# Designing a nanobody against a ParE toxin

The target is the ParE toxin of the parDE type II toxin-antitoxin system from an unclassified Butyrivibrio.

Target sequence: MNVFEVKATTQAEEQIREIAYHISVTLQAPDAAAAMLDDLDEAFETISKNPERQFLVEEEPWHSEGVRKIKVKNYLVYFWIDIEHAAVQVTGVCYAKRDQKKFLSKMDLH

Starting nanobody, numbered sequentially: QVQLQESGGGLVQAGGSLRLSCAASGISFKYFDGAWYRQTPGKQRERIAIITKDGNTNYVDSVKGRFTISRDDAKNTMYLQMNSLIPEDTAVYYCNLEYDGRRLFVEFWGRGTQVTVSS

Predicted structure:
């Protein structure tokens, strides 16, 4: 079985921490923040095993650069596949109803 | 922002004791494993003590028997009791919380507190 190592950019790691903070403090739901981390961990397991089955982002230049997305409840996880290193690079995590174009325009790929 | 704030550092004579505290804000401590790290100038930061969310502890040999890590999840705080201090314990001490899933790793760091042990 080909299992891809899942890596995250510094920006994506910070986004995950910010979402956990928002749920825990702003929404006053620390149990839900923990559940969101568990949901993301499950999504990371999915893209580790089946990264090519996830849809490409339609917007350019990310489509041509091979950026893909997976929806995790109310969140989107953006990533691309590093075939040479058998790895998946997670580049962004955001609330799914945010302006995706604006989010993508500030997303670091590395 | 999630913040971890260390306190209790300072200058102490060899053979003395200090108790470090790490208070978390913006996240609930109980869902995470806790750790203390230390760093001397020019060296890599090393993890010296771990306490899991279930309360299991582990230590590097250089501090085992002298340092005790503990947590109080109701107060959102973690502690490091440091006894029988020696000059080699001089370092910046950092607290750390981590989520270590199957594929997801998330961690938070404090700003560090200086501990200086004089002979």
């Amino acid at each position: 079985m080909n299992v891809f190592e899942v890596k995250a950019t510094t920006q994506a790691e910070e986004q995950i921490r910010e979402i956990a903070y928002h749920i825990s403090v702003t929404l006053q739901a620390p149990d839900a923040a923990a559940a969101m981390l568990d949901d993301l961990d499950e999504a990371f397991e999915t893209i580790s095993k089946n990264p090519e089955r996830q849809f490409l982002v339609e917007e350019e230049p990310w489509h041509s650069e091979g950026v893909r997305k997976i929806k995790v409840k109310n969140y989107l996880v953006y990533f691309w596949i590093d075939i040479e290193h058998a790895a998946v690079q997670v580049t962004g995590v955001c609330y799914a109803k945010r302006d995706q174009k604006k989010f993508l325009s500030k997303m670091d790929l590395h | 922002q999630v913040q971890l704030q260390e306190s209790g550092g300072g200058l102490v004579q060899a053979g003395g004791s200090l108790r470090l505290s790490c208070a978390a804000s913006g996240i609930s401590f109980k869902y995470f494993d806790g750790a203390w790290y230390r760093q001397t100038p020019g060296k890599q930061r090393e993890r010296i003590a771990i306490i899991t969310k279930d309360g299991n502890t582990n230590y590097v040999d250089s501090v085992k028997g002298r340092f005790t890590i503990s947590r109080d999840d109701a107060k959102n705080t973690m502690y490091l009791q440091m006894n029988s201090l020696i000059p080699e314990d001089t370092a910046v001490y950092y607290c750390n919380l981590e989520y270590d899933g199957r594929r997801l790793f998330v961690e938070f760091w404090g700003r560090g507190t200086q501990v200086t042990v004089s002979s």

All structures and outcomes here are computed predictions, untested by experiment.

## CDR1 and CDR3

Problem: What does Y31R/F32K in CDR1 do to the starting design, our baseline?

Solution: Predicted affinity falls sharply, and the model cannot place the binder reliably. Binder Y31 had rested on target P30, D31 and A34, hydrogen-bonding to D31, while F32 lay against target L37. Flexible, charged chains probably cover this largely nonpolar patch poorly.

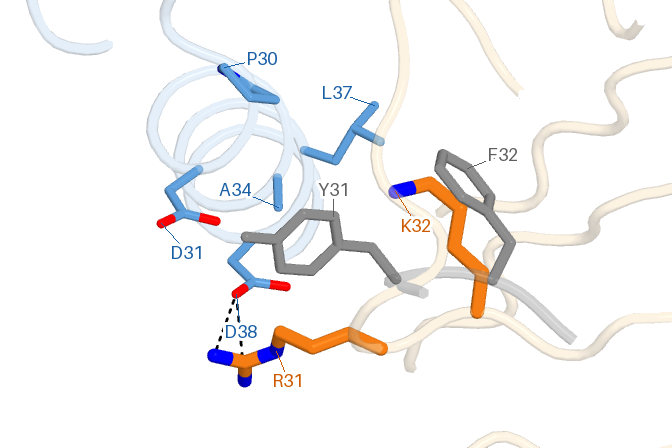
Y31R/F32K near target P30, D31, A34 and L37, with old side chains gray, new ones orange and target residues blue. Each close-up shows one of several predicted models, with close polar atoms joined by dashes; a bond that most other predictions lack is treated as absent in the text.

Problem: How does Y99H/F108L in CDR3 fare?

Solution: It is expected to be a much weaker binder, with no dependable pose. Y99 had covered target L37 and D41 and hydrogen-bonded to D38, and F108 lay on target R17. Both replacements are smaller and may fall short.

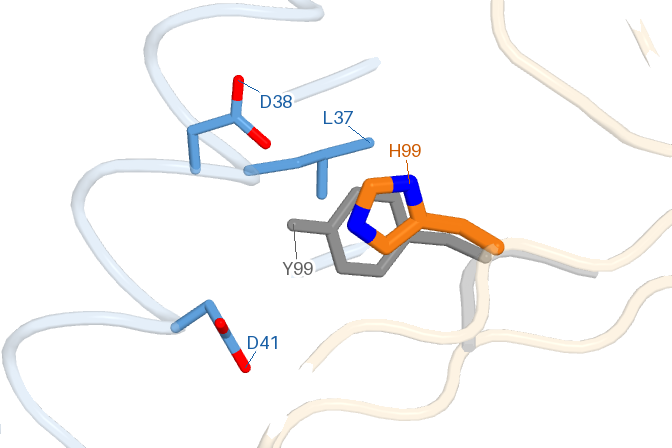
Y99H beside target L37, D38 and D41.

Problem: What about R103Y/L104I, also in CDR3?

Solution: Binding becomes far less likely, by the model, and the pose is uncertain. Tyrosine cannot reproduce R103's salt bridge to target E45. Isoleucine branches earlier than leucine and may fit poorly where L104 met target L37, L40, D41 and F44.

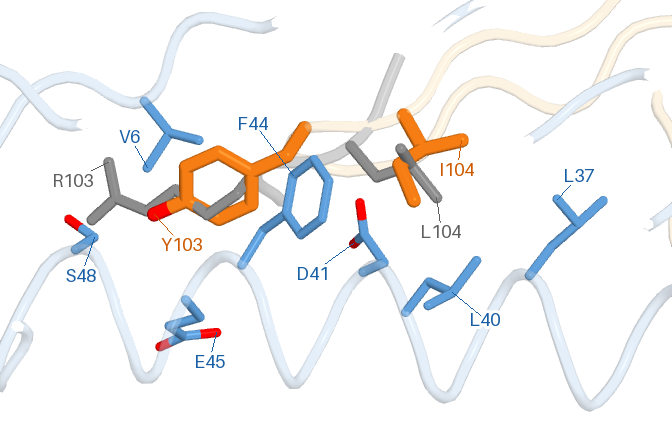
R103Y/L104I among target L37, L40, D41, F44 and E45.

Problem: How does CDR1 take S28A/F32Y?

Solution: Predicted affinity rises, and this becomes the baseline. A28 settles against target P30, which serine only grazed, and Y32 keeps a ring on target L37. Hydrogen bonds appear from binder G26's backbone to target S24 and from R103 to target S48, though I27 leaves target A20 and Y31 leaves P30. Alanine's methyl plausibly suits proline, but either swap could be responsible.

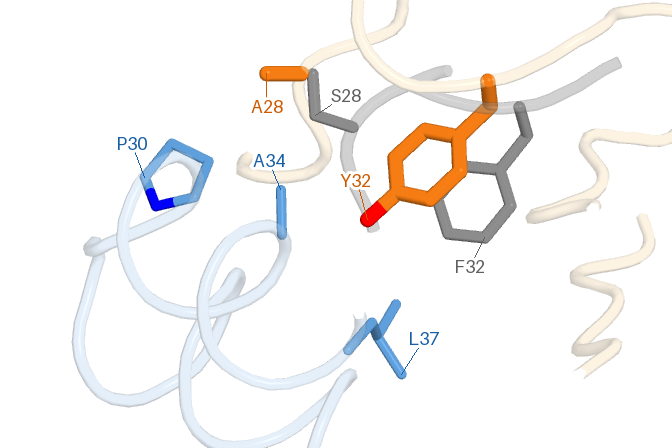
S28A/F32Y near target P30, A34 and L37.

Problem: What happens with A28V/Y32R at the same positions?

Solution: The model expects a far weaker binder. V28 still meets target P30, but R32 only brushes target A34 and L37, and neighboring Y31 loses its hold on target D31 and A34. The ring at 32 may help support the loop.

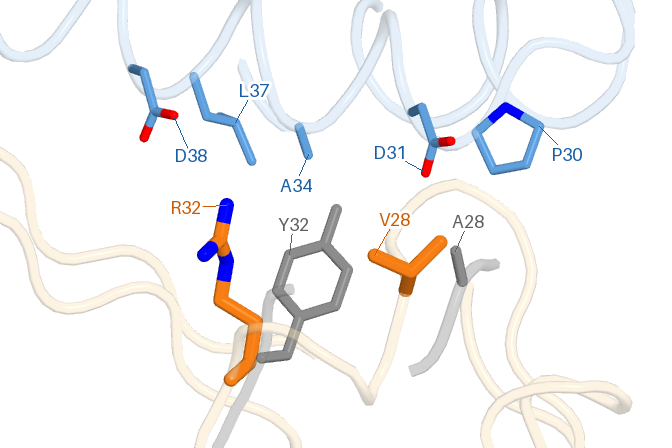
A28V/Y32R near target P30, D31, A34 and L37.

## Around the loops

Problem: What follows from D54E/F105L, in CDR2 and CDR3?

Solution: This is expected to be a stronger binder, and both swaps are kept. Neither position touches the target steadily, before or after. Binder I27 now meets target Y21, but the contacts do not really explain the gain.

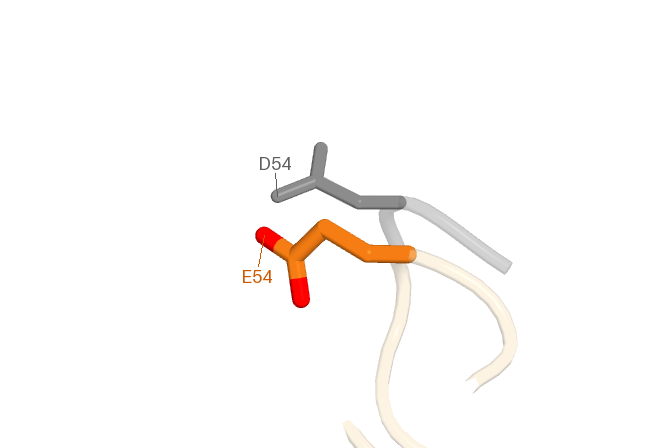
D54E, with no target residue close enough to draw.

Problem: How does A28I/G101H, spanning CDR1 and CDR3, compare?

Solution: Predicted affinity drops steeply, and no clear pose emerges. A28 sat against target P30, and G101 skimmed target D41. The added bulk may crowd either site.

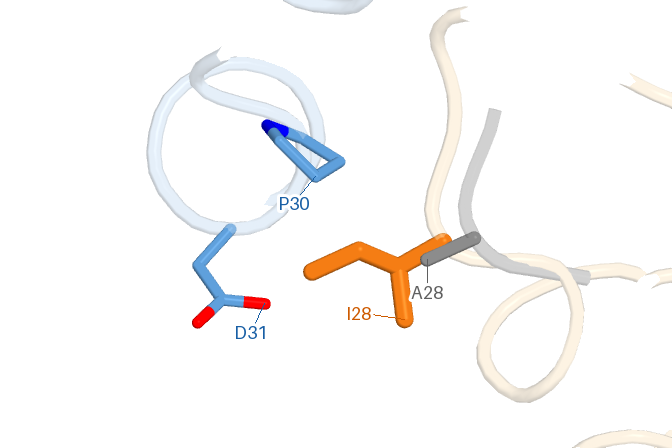
A28I near target P30 and D31, overlaid on the earlier pose.

## CDR3 along target D41 and E45

Problem: What does pairing swaps in both loops as Y32I/R102N do?

Solution: The design is much less likely to bind, by the model. I32 loses Y32's contact with target L37. N102 keeps the backbone hydrogen bond to target D41 but no longer reaches E45. Binder L104 also leaves target I16, so the disturbance spreads beyond the swapped positions.

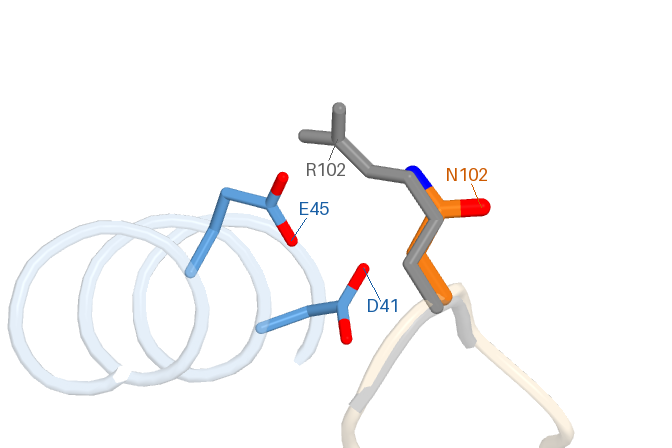
R102N beside target D41 and E45.

Problem: And Y99N/R103K, within CDR3?

Solution: Much weaker binding is predicted, without a reliable pose. Asparagine lacks the ring that Y99 laid on target L37. Lysine keeps the charge, but may not match arginine's broad tip, which bonded to target E45 and S48.

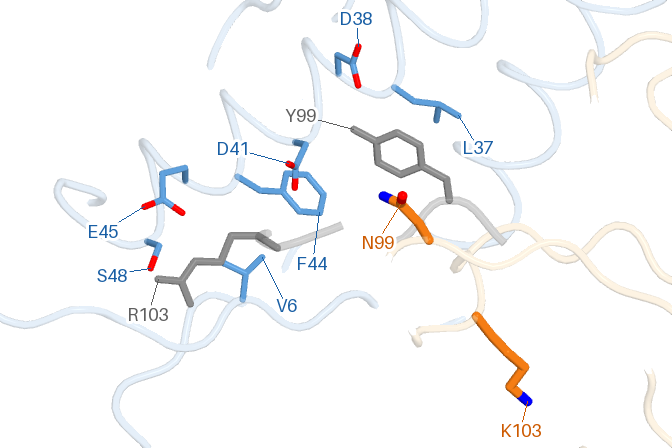
Y99N/R103K near target L37, D38, E45 and S48, overlaid on the earlier pose.

Problem: Where does G101Y/R103Q lead?

Solution: Predicted affinity falls a long way, and the placement is unresolved. Neutral glutamine cannot form a salt bridge with target E45, and tyrosine adds a large ring where glycine skirted target D41.

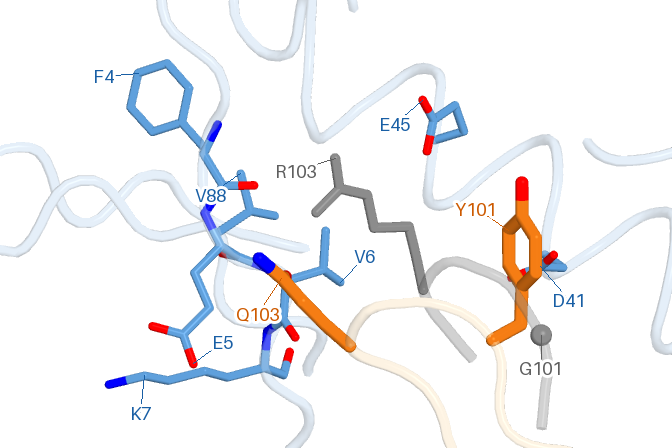
G101Y/R103Q near target D41 and E45, overlaid on the earlier pose.

Problem: What is the effect of R103I/L104I?

Solution: A far weaker binder is expected, with no trustworthy pose. I103 has no polar group for target E45 or S48, and I104 reshapes a side chain that had met target I16, L37, L40 and F44. L104I is never tested alone, so its share is unknown.

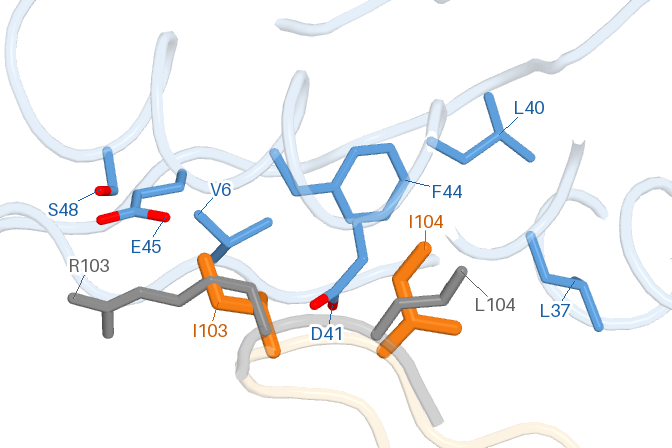
R103I/L104I among target L37, L40, F44, E45 and S48.

## The aromatic residues and their neighbors

Problem: How does I27D/Y99F, in CDR1 and CDR3, perform?

Solution: By the model, binding is far less likely and the pose is in doubt. Aspartate puts a charge where I27 leaned on target Y21. Phenylalanine keeps Y99's ring but lacks a hydroxyl to offer target D38.

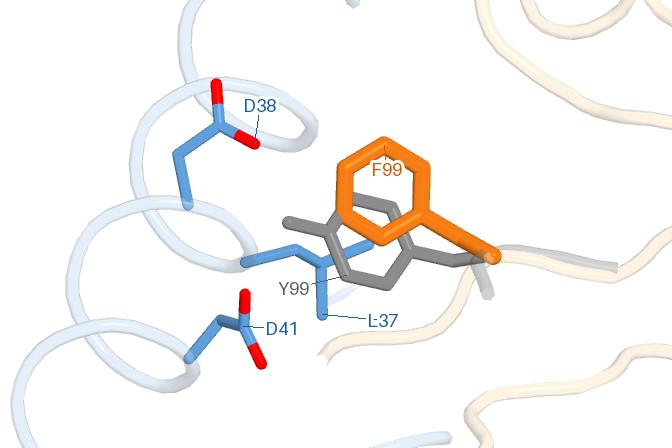
Y99F near target L37, D38 and D41, overlaid on the earlier pose.

Problem: What comes of Y31I/F108T in the same loops?

Solution: Predicted affinity falls heavily. I31 touches target P30 and A33 instead of D31 and A34, giving up the hydrogen bond. T108 hardly reaches target R17, whereas F108 covered R17 and A20. Contacts with target Y21 and S24 also vanish, suggesting that the binder shifts.

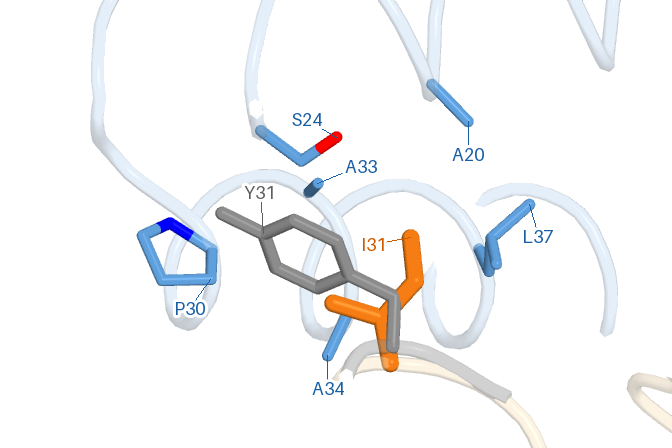
Y31I near target P30, A33 and A34, with the old binder overlaid on the new pose.

Problem: What does D33N/D100K, in CDR1 and CDR3, change?

Solution: Binding is more likely, by the model, and this becomes the baseline. Neither position contacts the target steadily, and binder I27 leaves target Y21. Making the binder more positive may suit a face carrying target D38, D41 and E45, though no new contact confirms this.

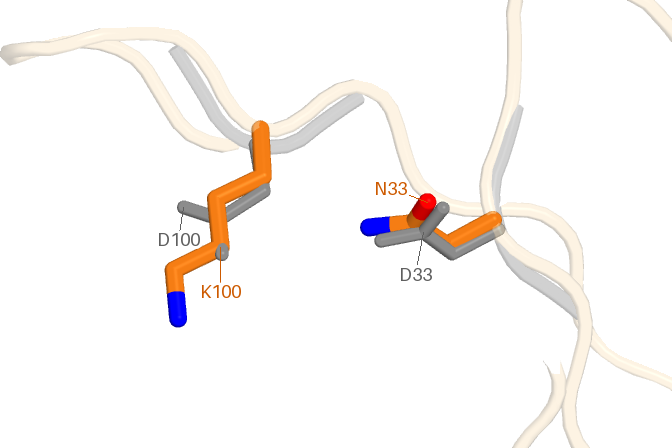
D33N/D100K, with no target residue close enough to draw.

## The CDR3 turn and CDR1

Problem: How does CDR3 respond to G101A/R102Y?

Solution: The result is expected to bind much more weakly. A101 presses on target D41, while Y102 loses the backbone hydrogen bond to it. Binder R103's salt bridge to target E45 and Y32's contact with target L37 disappear too, so the turn may be displaced.

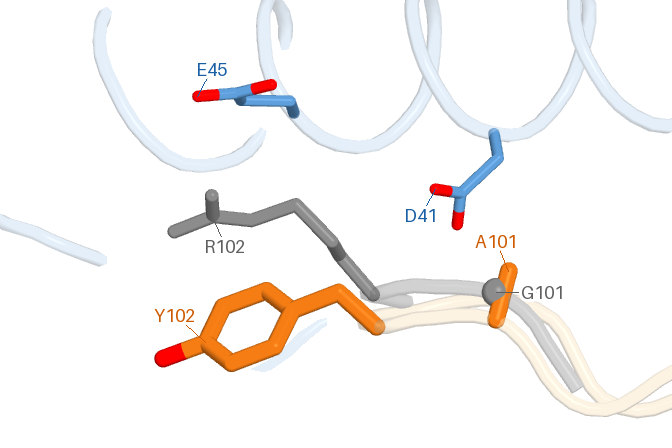
G101A/R102Y beside target D41 and E45.

Problem: What about G34A/R102P, in CDR1 and CDR3?

Solution: Predicted affinity is essentially unchanged, and the baseline stays. Binder position 34 has no steady target contact either way. Proline has no backbone NH, and the hydrogen bond from 102 to target D41 is lost. That bond therefore looks dispensable, at least alongside G34A.

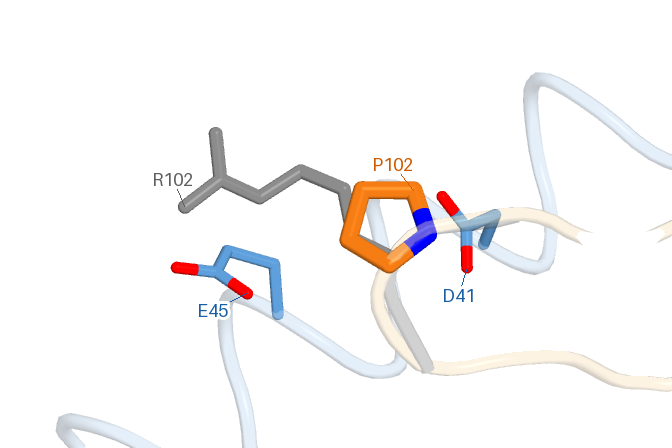
R102P beside target D41 and E45.

Problem: How does G26S/Y99L, across the same loops, turn out?

Solution: Predicted affinity plunges, leaving no settled pose. Serine may restrict the backbone that G26 presented to target S24. Leucine is hydrophobic enough for target L37 but cannot replace Y99's hydrogen bond to D38.

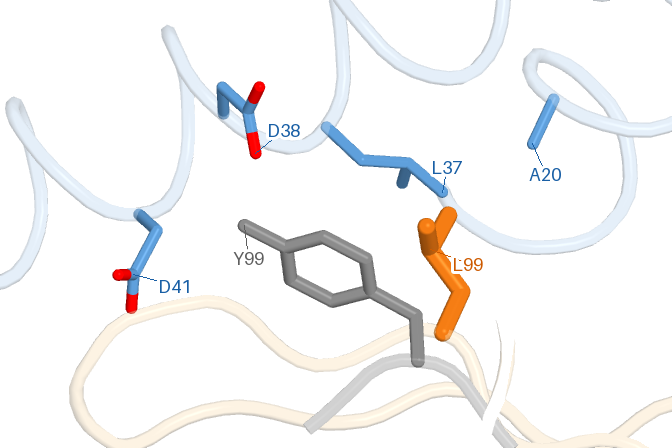
Y99L near target L37, D38 and D41, overlaid on the earlier pose.

Problem: What does the model make of Y32H/G101S?

Solution: It predicts a much weaker binder and cannot position it reliably. Histidine is smaller and more polar than the tyrosine on target L37, and serine may hinder the turn beside target D41.

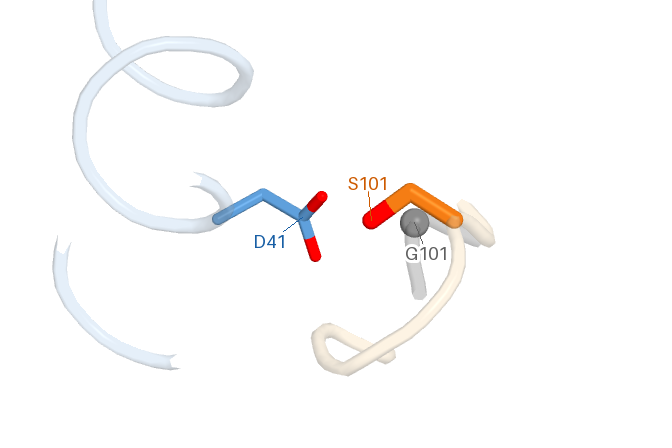
G101S beside target D41.

Problem: How does Y31P/Y99F, in CDR1 and CDR3, compare?

Solution: It is far less likely to bind, by the model. P31 still touches target A34, and F99 still lies on target L37 and D38, but the hydrogen bonds to target D31 and D38 are gone. Nonpolar contact alone seems insufficient at this pair of positions.

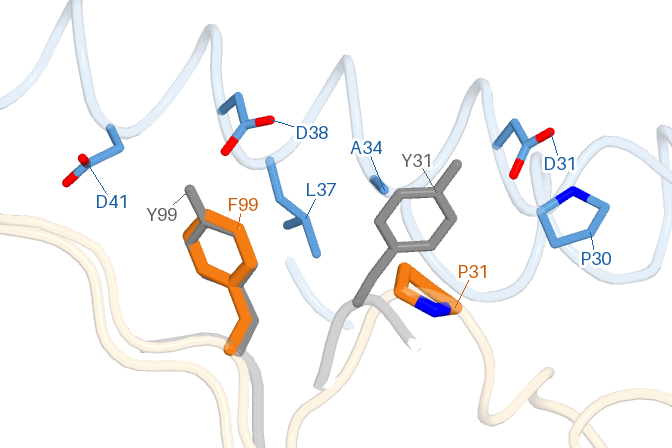
Y31P/Y99F near target D31, A34, L37 and D38.

## What the target wants

The best design carries S28A/F32Y/D33N/D54E/D100K/F105L. It has a confidently modelled interface and is expected to be a much stronger binder than the start.

Final sequence: QVQLQESGGGLVQAGGSLRLSCAASGIAFKYYNGAWYRQTPGKQRERIAIITKEGNTNYVDSVKGRFTISRDDAKNTMYLQMNSLIPEDTAVYYCNLEYKGRRLLVEFWGRGTQVTVSS

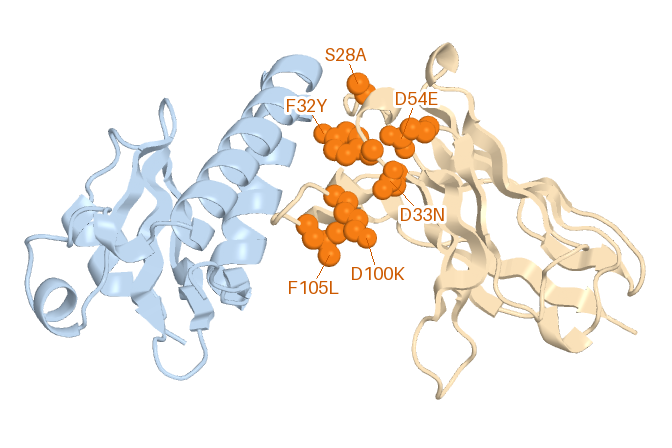
The final complex, with the target pale blue, the binder pale orange and side chains that differ from the start as orange spheres.

Because swaps always came in pairs, preferences at single positions are inferences. In CDR3, the predictions favor tyrosine at 99 for target L37 and D38, arginine at 103 for target F44, E45 and S48, and leucine at 104 for the hydrophobic patch of target I16, L37, L40 and F44. The backbones of 103 and 104 hydrogen-bond to target D41, and phenylalanine at 108 rests on target R17.

In CDR1, they favor glycine at 26 by target S24, a small nonpolar residue at 28 against target P30, tyrosine at 31 for target D31 and A34, and a tyrosine or phenylalanine ring at 32 on target L37.

The predictions disfavor replacing Y31, Y99 or R103, putting a charged side chain at 32, or enlarging G101. Position 102 can tolerate proline, and there is room to explore outside the direct contacts, including fewer acidic residues near this acidic target face.